# Reshaping an antibody Fv against a Desulfosporosinus HPt domain-containing protein

Target sequence: MNFTCRYDLKGFSNELGLPLKDMADLFSELIKEIKGELLEARNVLETRNLESLKQINHNIKGISANYRILDLYEQSCQISNALKISCDNQTLQSLFDNLFLTFESAVQEIIAFFAHEGIDISQ

Starting Fv: VH: EVQLVQSGAEVKKPGESLKISCKGSGYDFTLDLIGWVRQMPGKGLEWMGIILVRLSITRYSPSFQGQVTISADKSITTAYLQWSSLKASDTAMYYCARHNTTTADQGLALWGQGTLVTVSS VL: DIVMTQTPLSSPVTLGQPASISCRSSQSLSIYEGFDFLSWLQQRPGQPPRLLIYEASNRASGVPDRFSGSGAGTDFTLKISRVEAEDVGVYYCMQNMILRSTFGGGTKVEIK

This is the structural model for those sequences.
Amino acid sequence: MNFTCRYDLKGFSNELGLPLKDMADLFSELIKEIKGELLEARNVLETRNLESLKQINHNIKGISANYRILDLYEQSCQISNALKISCDNQTLQSLFDNLFLTFESAVQEIIAFFAHEGIDISQ
Amino acid sequence: EVQLVQSGAEVKKPGESLKISCKGSGYDFTLDLIGWVRQMPGKGLEWMGIILVRLSITRYSPSFQGQVTISADKSITTAYLQWSSLKASDTAMYYCARHNTTTADQGLALWGQGTLVTVSS
Amino acid sequence: DIVMTQTPLSSPVTLGQPASISCRSSQSLSIYEGFDFLSWLQQRPGQPPRLLIYEASNRASGVPDRFSGSGAGTDFTLKISRVEAEDVGVYYCMQNMILRSTFGGGTKVEIK
């Protein structure tokens, strides 16, 4: 069975005109950025700073759209809607927990894709 | 304060080399891109190319591939645009702009003041 | 490359009246519902360009609320609800899919 990844990273590489090695370096830095945002969201949820949560989610939404991580983008849109209606903190916590789980799954898929192409992602 | 400061105006003759600079300040550890944009006298904006300074990854518009060199020095957060041999048709205003793909502001949110390059015999 | 077509090329407007600028892209700028890779720039005479609108409809920091953006997919509009003297200049739409920006031809807004 051929290797599969739910993200079309090879197609995105062609769209950008970047070799896969440069794409790997870019995605390594991207993973660090999103992880930092998600860890900050955890702290901000404890202090209930909704403006900071809106900003963190907006950043993840922007990154996900720009770098074609569709499931992260979709979940960040759900969080945007929840923040618009000022839903309770338990609902927000659950949504951000799901976002974090999706991120970890995405990271594993991205690492596996590059490994399949003979590229080790630097961490 | 985040800003982009470009090197000063240049008056050159055809065939001369030139390297102009765009220095950023007030940002760190982001996947920021510095793009170079040409505006010929009385004309619109043209994208020339872009560099991700942190990783030194460059991409050029097809019209400018092989015509200019875009480079960076990440230690001083500076991007460069360079010609090995200027032509009179290179007379234009050159802008650098920051495309921040890791924040709320999409697109070219921050622009340098411009560098006027005049190439005449 | 994605071709960006702006209309009109020139928009003379009476002070205090609205202005409307259209931008059409050769292919959809929407990757997901509600997210369009479309920005609007303002270039005042003798000045560098300045970001007005990102993601088709979001005003950049410090941009007055008389500027609004709308549209999705391939058709986008910038509106100035009440043109002021400081709004004179050239307005550009721009697609900004990462690493591959292209600009519209520009629309000159001037007071008549």
């Amino acid at each position: 069975m051929n290797f599969t990844c739910r993200y079309d990273l090879k197609g995105f590489s062609n769209e950008l005109g970047l070799p896969l090695k440069d794409m790997a370096d870019l995605f390594s830095e991207l993973i660090k950025e999103i992880k930092g945002e998600l860890l900050e969201a955890r702290n901000v949820l404890e202090t209930r700073n909704l403006e900071s949560l809106k900003q963190i989610n907006h950043n993840i939404k922007g990154i996900s759209a720009n770098y074609r991580i569709l499931d992260l983008y979709e979940q960040s849109c759900q969080i945007s809607n929840a923040l618009k209606i000022s839903c309770d903190n338990q609902t927000l916590q659950s949504l951000f927990d799901n976002l974090f789980l999706t991120f970890e799954s995405a990271v594993q898929e991205i690492i596996a894709f590059f490994a399949h192409e003979g590229i080790d992602i630097s961490q | 304060e985040v800003q982009l400061v470009q090197s000063g105006a240049e008056v050159k003759k055809p065939g001369e080399s030139l390297k102009i600079s765009c220095k950023g300040s007030g940002y760190d550890f982001t996947l920021d891109l510095i793009g170079w944009v040409r505006q010929m006298p009385g004309k619109g904006l043209e994208w020339m190319g872009i560099i991700l300074v942190r990783l030194s990854i460059t991409r050029y518009s097809p019209s400018f591939q092989g015509q200019v060199t875009i480079s960076a020095d990440k230690s001083i957060t500076t991007a460069y645009l360079q010609w090995s041999s200027l032509k009179a048709s290179d007379t234009a205003m050159y802008y650098c702009a920051r495309h921040n793909t890791t924040t709320a502001d999409q697109g070219l949110a921050l622009w340098g003041q411009g560098t006027l390059v005049t190439v005449s015999s | 490359d994605i071709v960006m077509t702006q209309t009109p090329l020139s928009s003379p407007v009476t002070l205090g009246q609205p202005a409307s600028i259209s931008c059409r892209s050769s292919q959809s700028l929407s990757i997901y519902e509600g997210f369009d890779f479309l920005s609007w720039l303002q270039q005042r005479p003798g000045q560098p360009p300045r970001l007005l609108i990102y993601e088709a409809s979001n005003r950049a920091s410090g941009v007055p609320d008389r500027f609004s953006g709308s549209g999705a997919g391939t058709d986008f509009t910038l509106k100035i609800s009440r043109v002021e003297a400081e709004d004179v200049g050239v307005y550009y739409c721009m697609q900004n899919m990462i690493l591959r920006s292209t600009f519209g031809g520009g629309t000159k807004v001037e007071i008549k």

The site on this HPt domain-containing protein is mostly helical. The heavy chain starts over target L18, D22, D25, E29 and L30, with CDR-H3 reaching I63, N66 and Y67. The light chain covers target A65, R68, L70 and Y73 and extends toward F12 and L16.

Numbering runs sequentially along each chain, not by an antibody scheme. All structures and binding effects here are computed rather than measured, so they may be mistaken. Each variant is built on and compared with the incumbent, the best design so far.

## 1. Heavy-chain 103 and 104

With T to W at position 103 and A to Q at position 104, predicted affinity decreases sharply. The original residues only graze target N59 and H58. The variant cannot be placed reliably, so crowding by the larger side chains is only a guess.

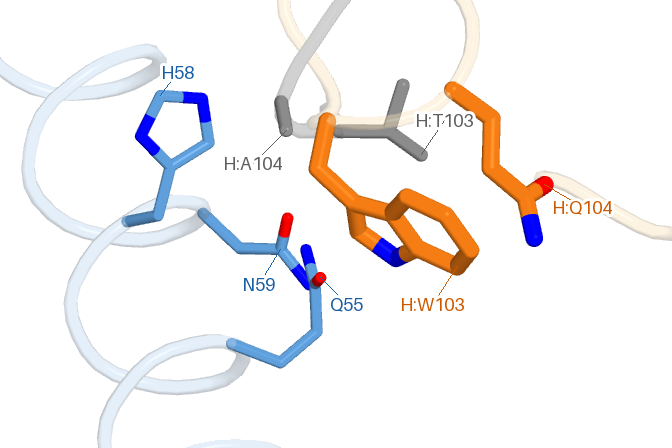
Heavy-chain W103 and Q104 near target H58 and N59, with old side chains gray, new ones orange and target residues blue. Each close-up shows one of several predicted models, with close polar atoms joined by dashes; the text goes by what most predictions agree on, which may be fewer bonds.

## 2. Light-chain 32, 34 and 99

Y to N at position 32, G to P at position 34 and L to N at position 99 bring a large predicted loss. No dependable pose emerges. Asparagine plausibly cannot replace the nonpolar surface that light-chain Y32 offers target A65, L70 and Y73, or that light-chain L99 offers target L16 and L18.

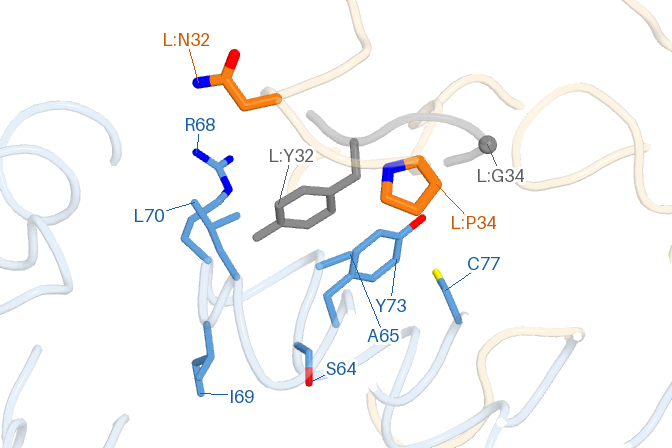
Light-chain N32 and P34, overlaid on the earlier pose, near target A65, L70 and Y73.

## 3. Heavy-chain 101 and 106, light-chain 32

Heavy-chain T to S at position 101 and Q to R at position 106 join light-chain Y to F at position 32. Predicted affinity increases, making this the incumbent.

Without its hydroxyl, the light-chain ring keeps its neighbors and adds target R68 and I69. Heavy-chain R106 reaches target G62, where glutamine had no lasting contact, and heavy-chain S101 trades contact with target Y67 for a backbone hydrogen bond to N66. Any of these could contribute.

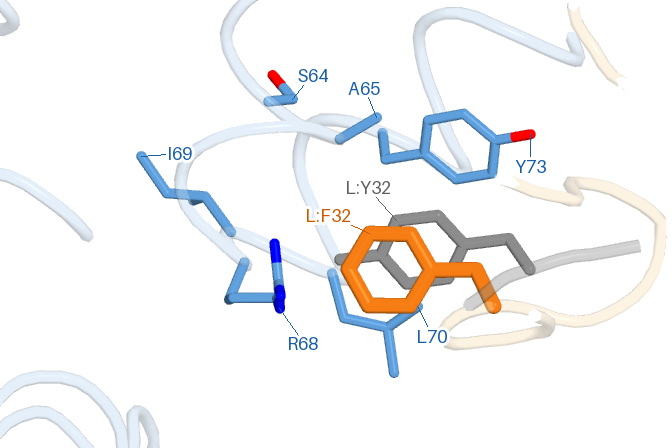
Light-chain F32 beside target A65, R68, I69, L70 and Y73.

## 4. Heavy-chain 106, light-chain 37

After heavy-chain R to L at position 106 and light-chain F to L at position 37, computed binding goes down. Heavy-chain L106 meets target N66 instead of G62, and heavy-chain S101 loses its hydrogen bond. The light-chain leucine seems too small to reproduce the ring's packing against target A65 and N66.

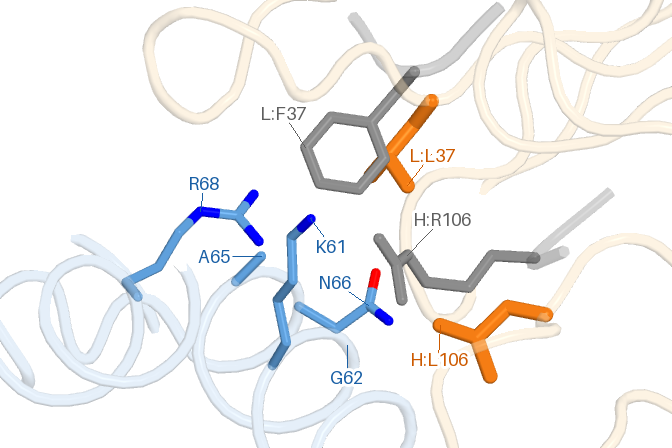
Heavy-chain L106 and light-chain L37 near target G62, A65 and N66.

## 5. Heavy-chain 31 and 106, light-chain 37

This variant combines heavy-chain L to E at position 31 and R to H at position 106 with light-chain F to Y at position 37. Predicted binding is greatly reduced, and the pose is uncertain. Heavy-chain L31 lies against target E29, L30 and E33, where another carboxylate would probably be repelled.

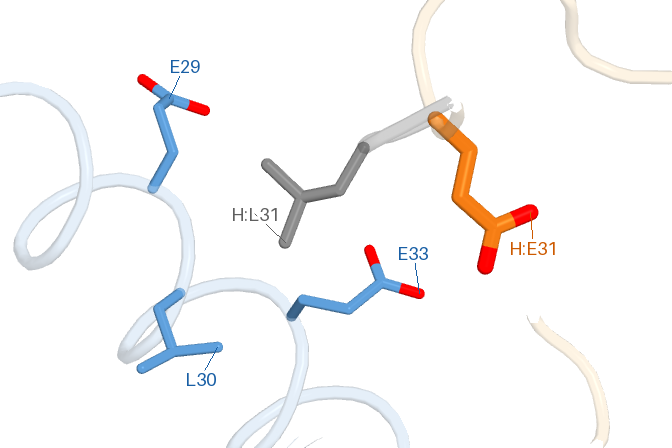
Heavy-chain E31, overlaid on the earlier pose, with target E29, L30 and E33.

## 6. Heavy-chain 30 and 54

T to Y at position 30 and R to K at position 54 give a predicted loss. The tyrosine adds packing against target K32 and E33, and lysine preserves the salt bridge to target E29, so the contacts do not explain the result.

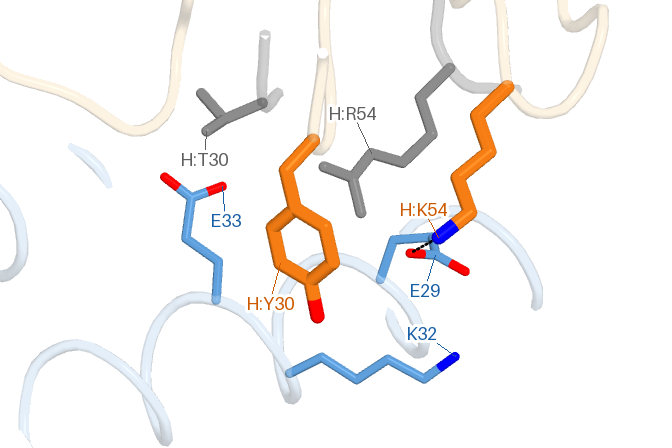
Heavy-chain Y30 and K54 with target E29, K32 and E33.

## 7. Heavy-chain 102 and 104, light-chain 34

Heavy-chain T to S at position 102 and A to Y at position 104 accompany light-chain G to Y at position 34. Computed binding goes down steeply. Hydrogen bonds form to target E33 and H58, and light-chain Y34 meets target Y73, but light-chain F32 loses target A65. The added bulk may disturb the existing fit.

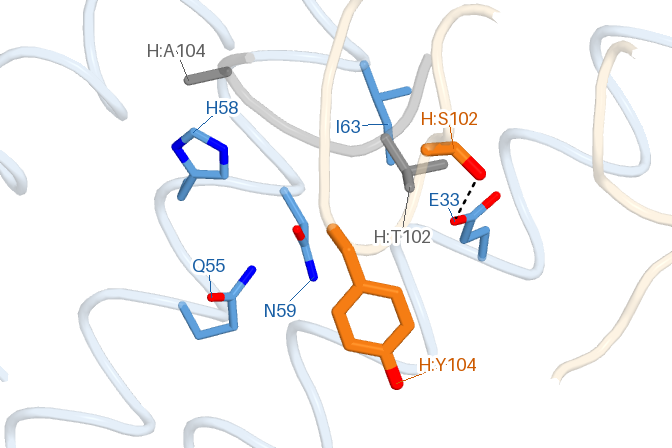
Heavy-chain S102 and Y104 near target E33, H58 and I63.

## 8. Heavy-chain 31 and 57, light-chain 37

With heavy-chain L to Y at position 31 and I to W at position 57, plus light-chain F to A at position 37, predicted affinity decreases greatly. There is no trustworthy pose. Enlarging two packed side chains could cause crowding, while alanine removes the ring from target A65 and N66.

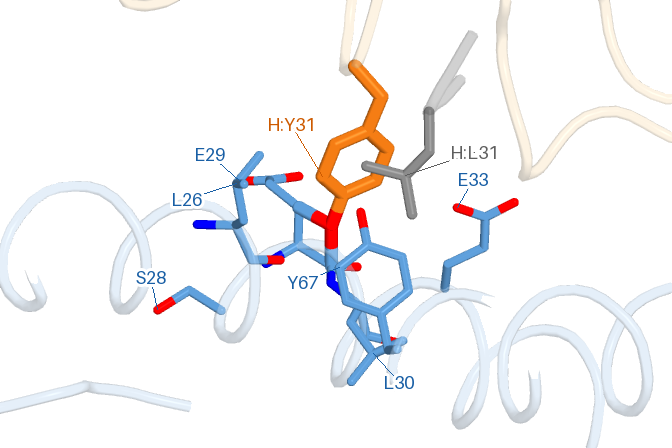
Heavy-chain Y31 near target E29, L30 and E33.

## 9. Heavy-chain 52, light-chain 98

Heavy-chain L to I at position 52 and light-chain I to P at position 98 yield a predicted gain, and both carry forward.

Either heavy-chain residue only brushes target L26. The proline keeps target N66 and exchanges L16 and Y67 for F12, while heavy-chain S101 swaps its hydrogen bond for packing against target Y67. Proline may usefully stiffen CDR-L3, though neither substitution is tested alone.

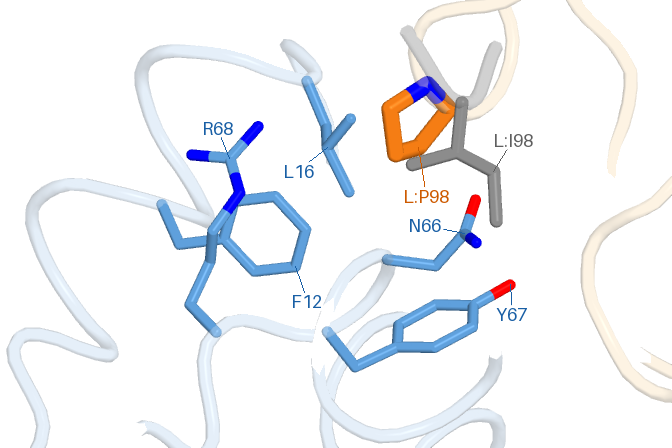
Light-chain P98 with target F12, L16, N66 and Y67.

## 10. Heavy-chain 55, light-chain 37 and 54

Heavy-chain L to H at position 55 comes with light-chain F to M at position 37 and Y to H at framework position 54. Predicted binding is much reduced. Heavy-chain H55 retains target D25 but loses L26 and E29, and the methionine hardly reaches target N66. Other heavy-chain contacts also lapse, suggesting a looser interface.

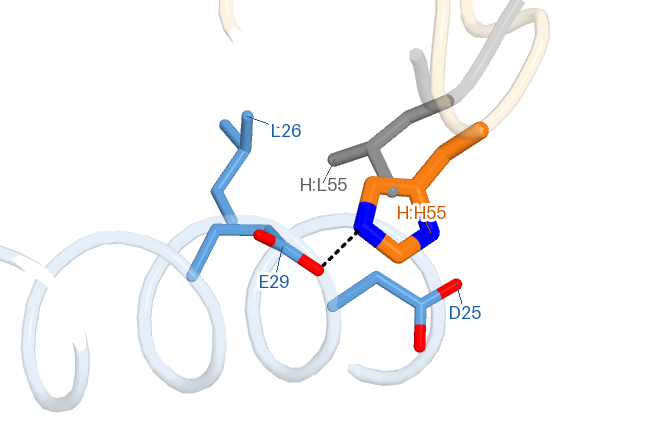
Heavy-chain H55 beside target D25, L26 and E29.

## 11. Heavy-chain 56, light-chain 31 and 33

Heavy-chain S to G at position 56, with light-chain I to V at position 31 and E to P at position 33, leaves predicted binding essentially unchanged. The incumbent stays. The heavy-chain position has no persistent contact, valine still meets target R68, and the hydrogen bond to target Y73 uses the backbone and survives.

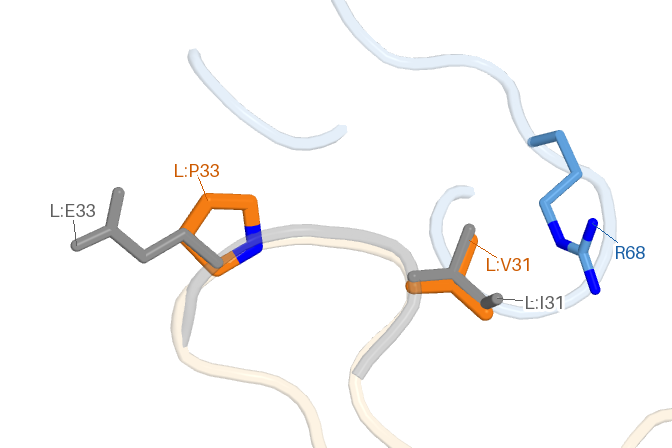
Light-chain V31 and P33 with target R68.

## 12. Light-chain 32, 37 and 54

F to R at position 32, F to D at position 37 and Y to R at position 54 produce a large predicted loss. No reliable pose is found. Charged groups probably substitute poorly for the phenylalanines covering target A65, N66, L70 and Y73, since burying charge is costly.

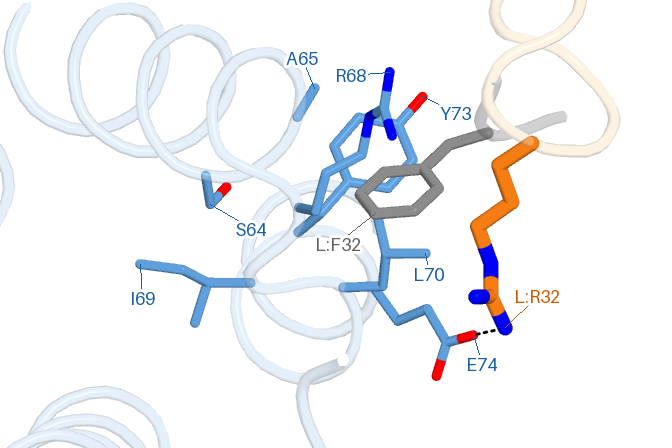
Light-chain R32 near target A65, R68, L70 and Y73.

## 13. Heavy-chain 57, light-chain 32 and 34

Here heavy-chain I to V at position 57 joins light-chain F to I at position 32 and G to A at position 34. Computed binding drops sharply. Valine loses target L18, and the new isoleucine loses target R68 and I69. Both remain hydrophobic, suggesting that reach and shape matter too.

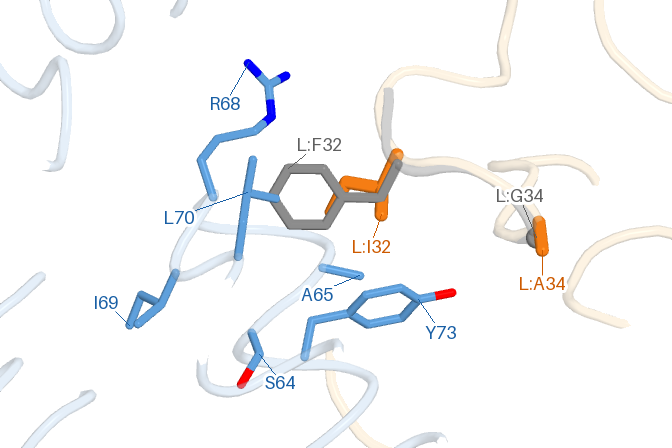
Light-chain I32 and A34 near target R68, I69 and Y73.

## 14. Heavy-chain 31, light-chain 32

With heavy-chain L to V at position 31 and light-chain F to D at position 32, predicted affinity decreases. The shorter valine keeps target L30 but loses L26 and E29. Aspartate gives up the ring's packing and sits near target E74, which likely repels it.

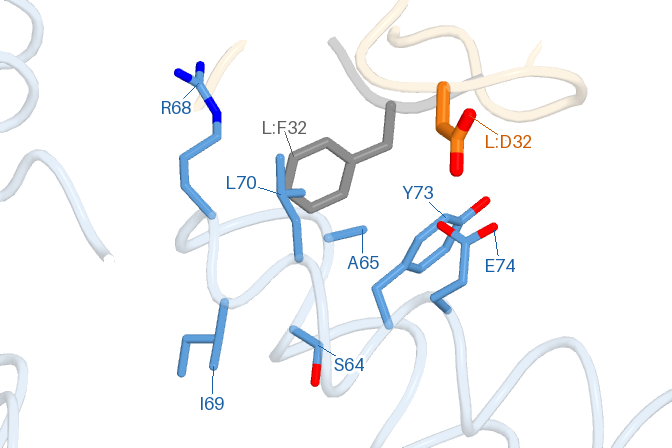
Light-chain D32 with target L70, Y73 and E74.

## 15. Heavy-chain 102, light-chain 35

Heavy-chain T to N at position 102 and light-chain F to I at position 35 strongly reduce predicted binding. Asparagine turns packing against target E33 into a hydrogen bond and adds I63, while isoleucine retains target A65 and Y73. Heavy-chain L31 loses target E29, which hardly explains so large a drop.

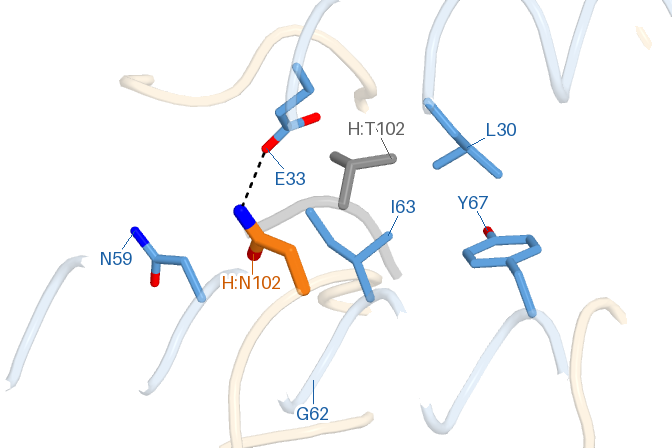
Heavy-chain N102 near target E33 and I63.

## 16. Heavy-chain 54, light-chain 35 and 37

Heavy-chain R to N at position 54 accompanies light-chain F to I at position 35 and F to H at position 37. The predicted loss is large, and the pose is unresolved. The arginine only skims target E29 in the incumbent, so disturbed light-chain packing over target A65, N66 and Y73 may matter more.

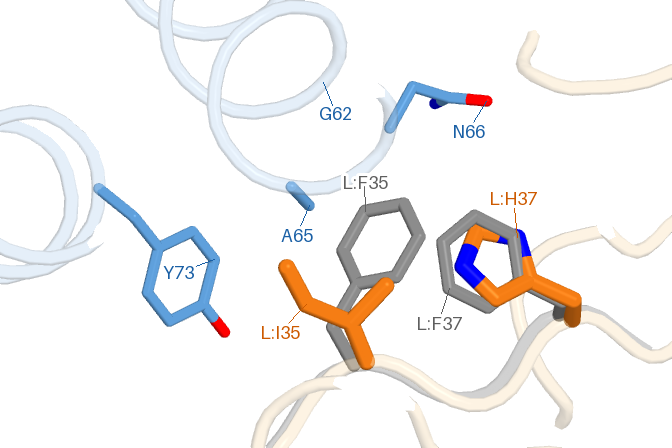
Light-chain I35 and H37, overlaid on the earlier pose, with target A65, N66 and Y73.

## 17. Heavy-chain 102, 104 and 105

After T to L at position 102, A to P at position 104 and D to S at position 105, computed binding goes up, and all three are kept.

Where threonine touched target E33, leucine nestles against L26, L30 and Y67, with a backbone hydrogen bond to Y67. Proline rests on target N66, and serine hydrogen-bonds to it, replacing aspartate's contact with target H58. Heavy-chain T103 gains target G62 and I63, although heavy-chain S101 and light-chain P98 lose some packing. CDR-H3 appears to settle into a better nonpolar fit, with the credit shared.

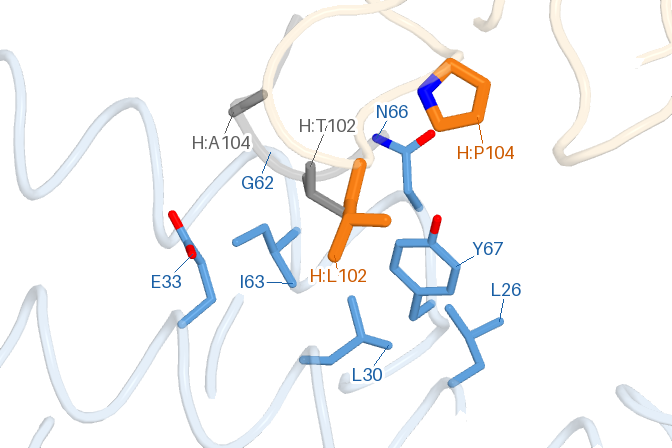
Heavy-chain L102 and P104 with target L26, L30, N66 and Y67.

## What this target wants

Variant 17 is the best overall, with predicted binding far above the start. It carries heavy-chain I52, S101, L102, P104, S105 and R106, plus light-chain F32 and P98.

Final Fv: VH: EVQLVQSGAEVKKPGESLKISCKGSGYDFTLDLIGWVRQMPGKGLEWMGIIIVRLSITRYSPSFQGQVTISADKSITTAYLQWSSLKASDTAMYYCARHNSLTPSRGLALWGQGTLVTVSS VL: DIVMTQTPLSSPVTLGQPASISCRSSQSLSIFEGFDFLSWLQQRPGQPPRLLIYEASNRASGVPDRFSGSGAGTDFTLKISRVEAEDVGVYYCMQNMPLRSTFGGGTKVEIK

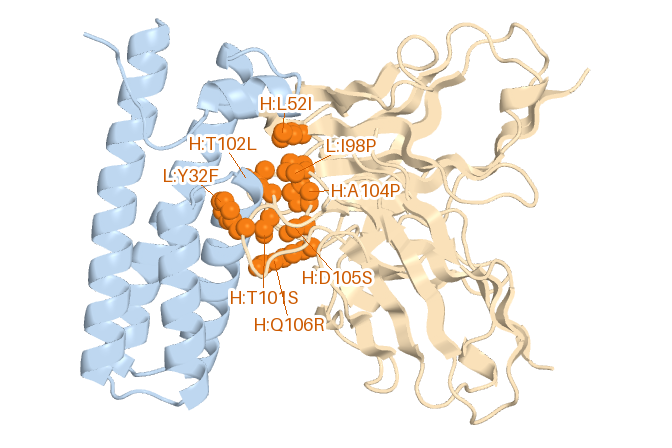
The final complex, with the target pale blue, the binder pale orange and substituted side chains as orange spheres.

Substitutions always come in groups here, so single-position preferences are inferences. The predictions favor phenylalanines at light-chain 32, 35 and 37 over the target stretch from A65 to Y73, with light-chain L99 against target L16 and L18.

They also favor aliphatic residues at heavy-chain 31, 55, 57 and 102, the last facing target L26, L30 and Y67. Polar contacts surround this packing: heavy-chain R54 pairs with target E29, heavy-chain R59 with the backbone of target L16 and G17, heavy-chain S105 with target N66, and heavy-chain R106 with target H58.

The predictions argue against acids near target E29, E33 or E74, bulky residues at heavy-chain 104, shortening heavy-chain L31 or I57, and replacing the light-chain phenylalanines, especially F37. New hydrogen bonds are not expected to rescue a variant that disrupts this packing.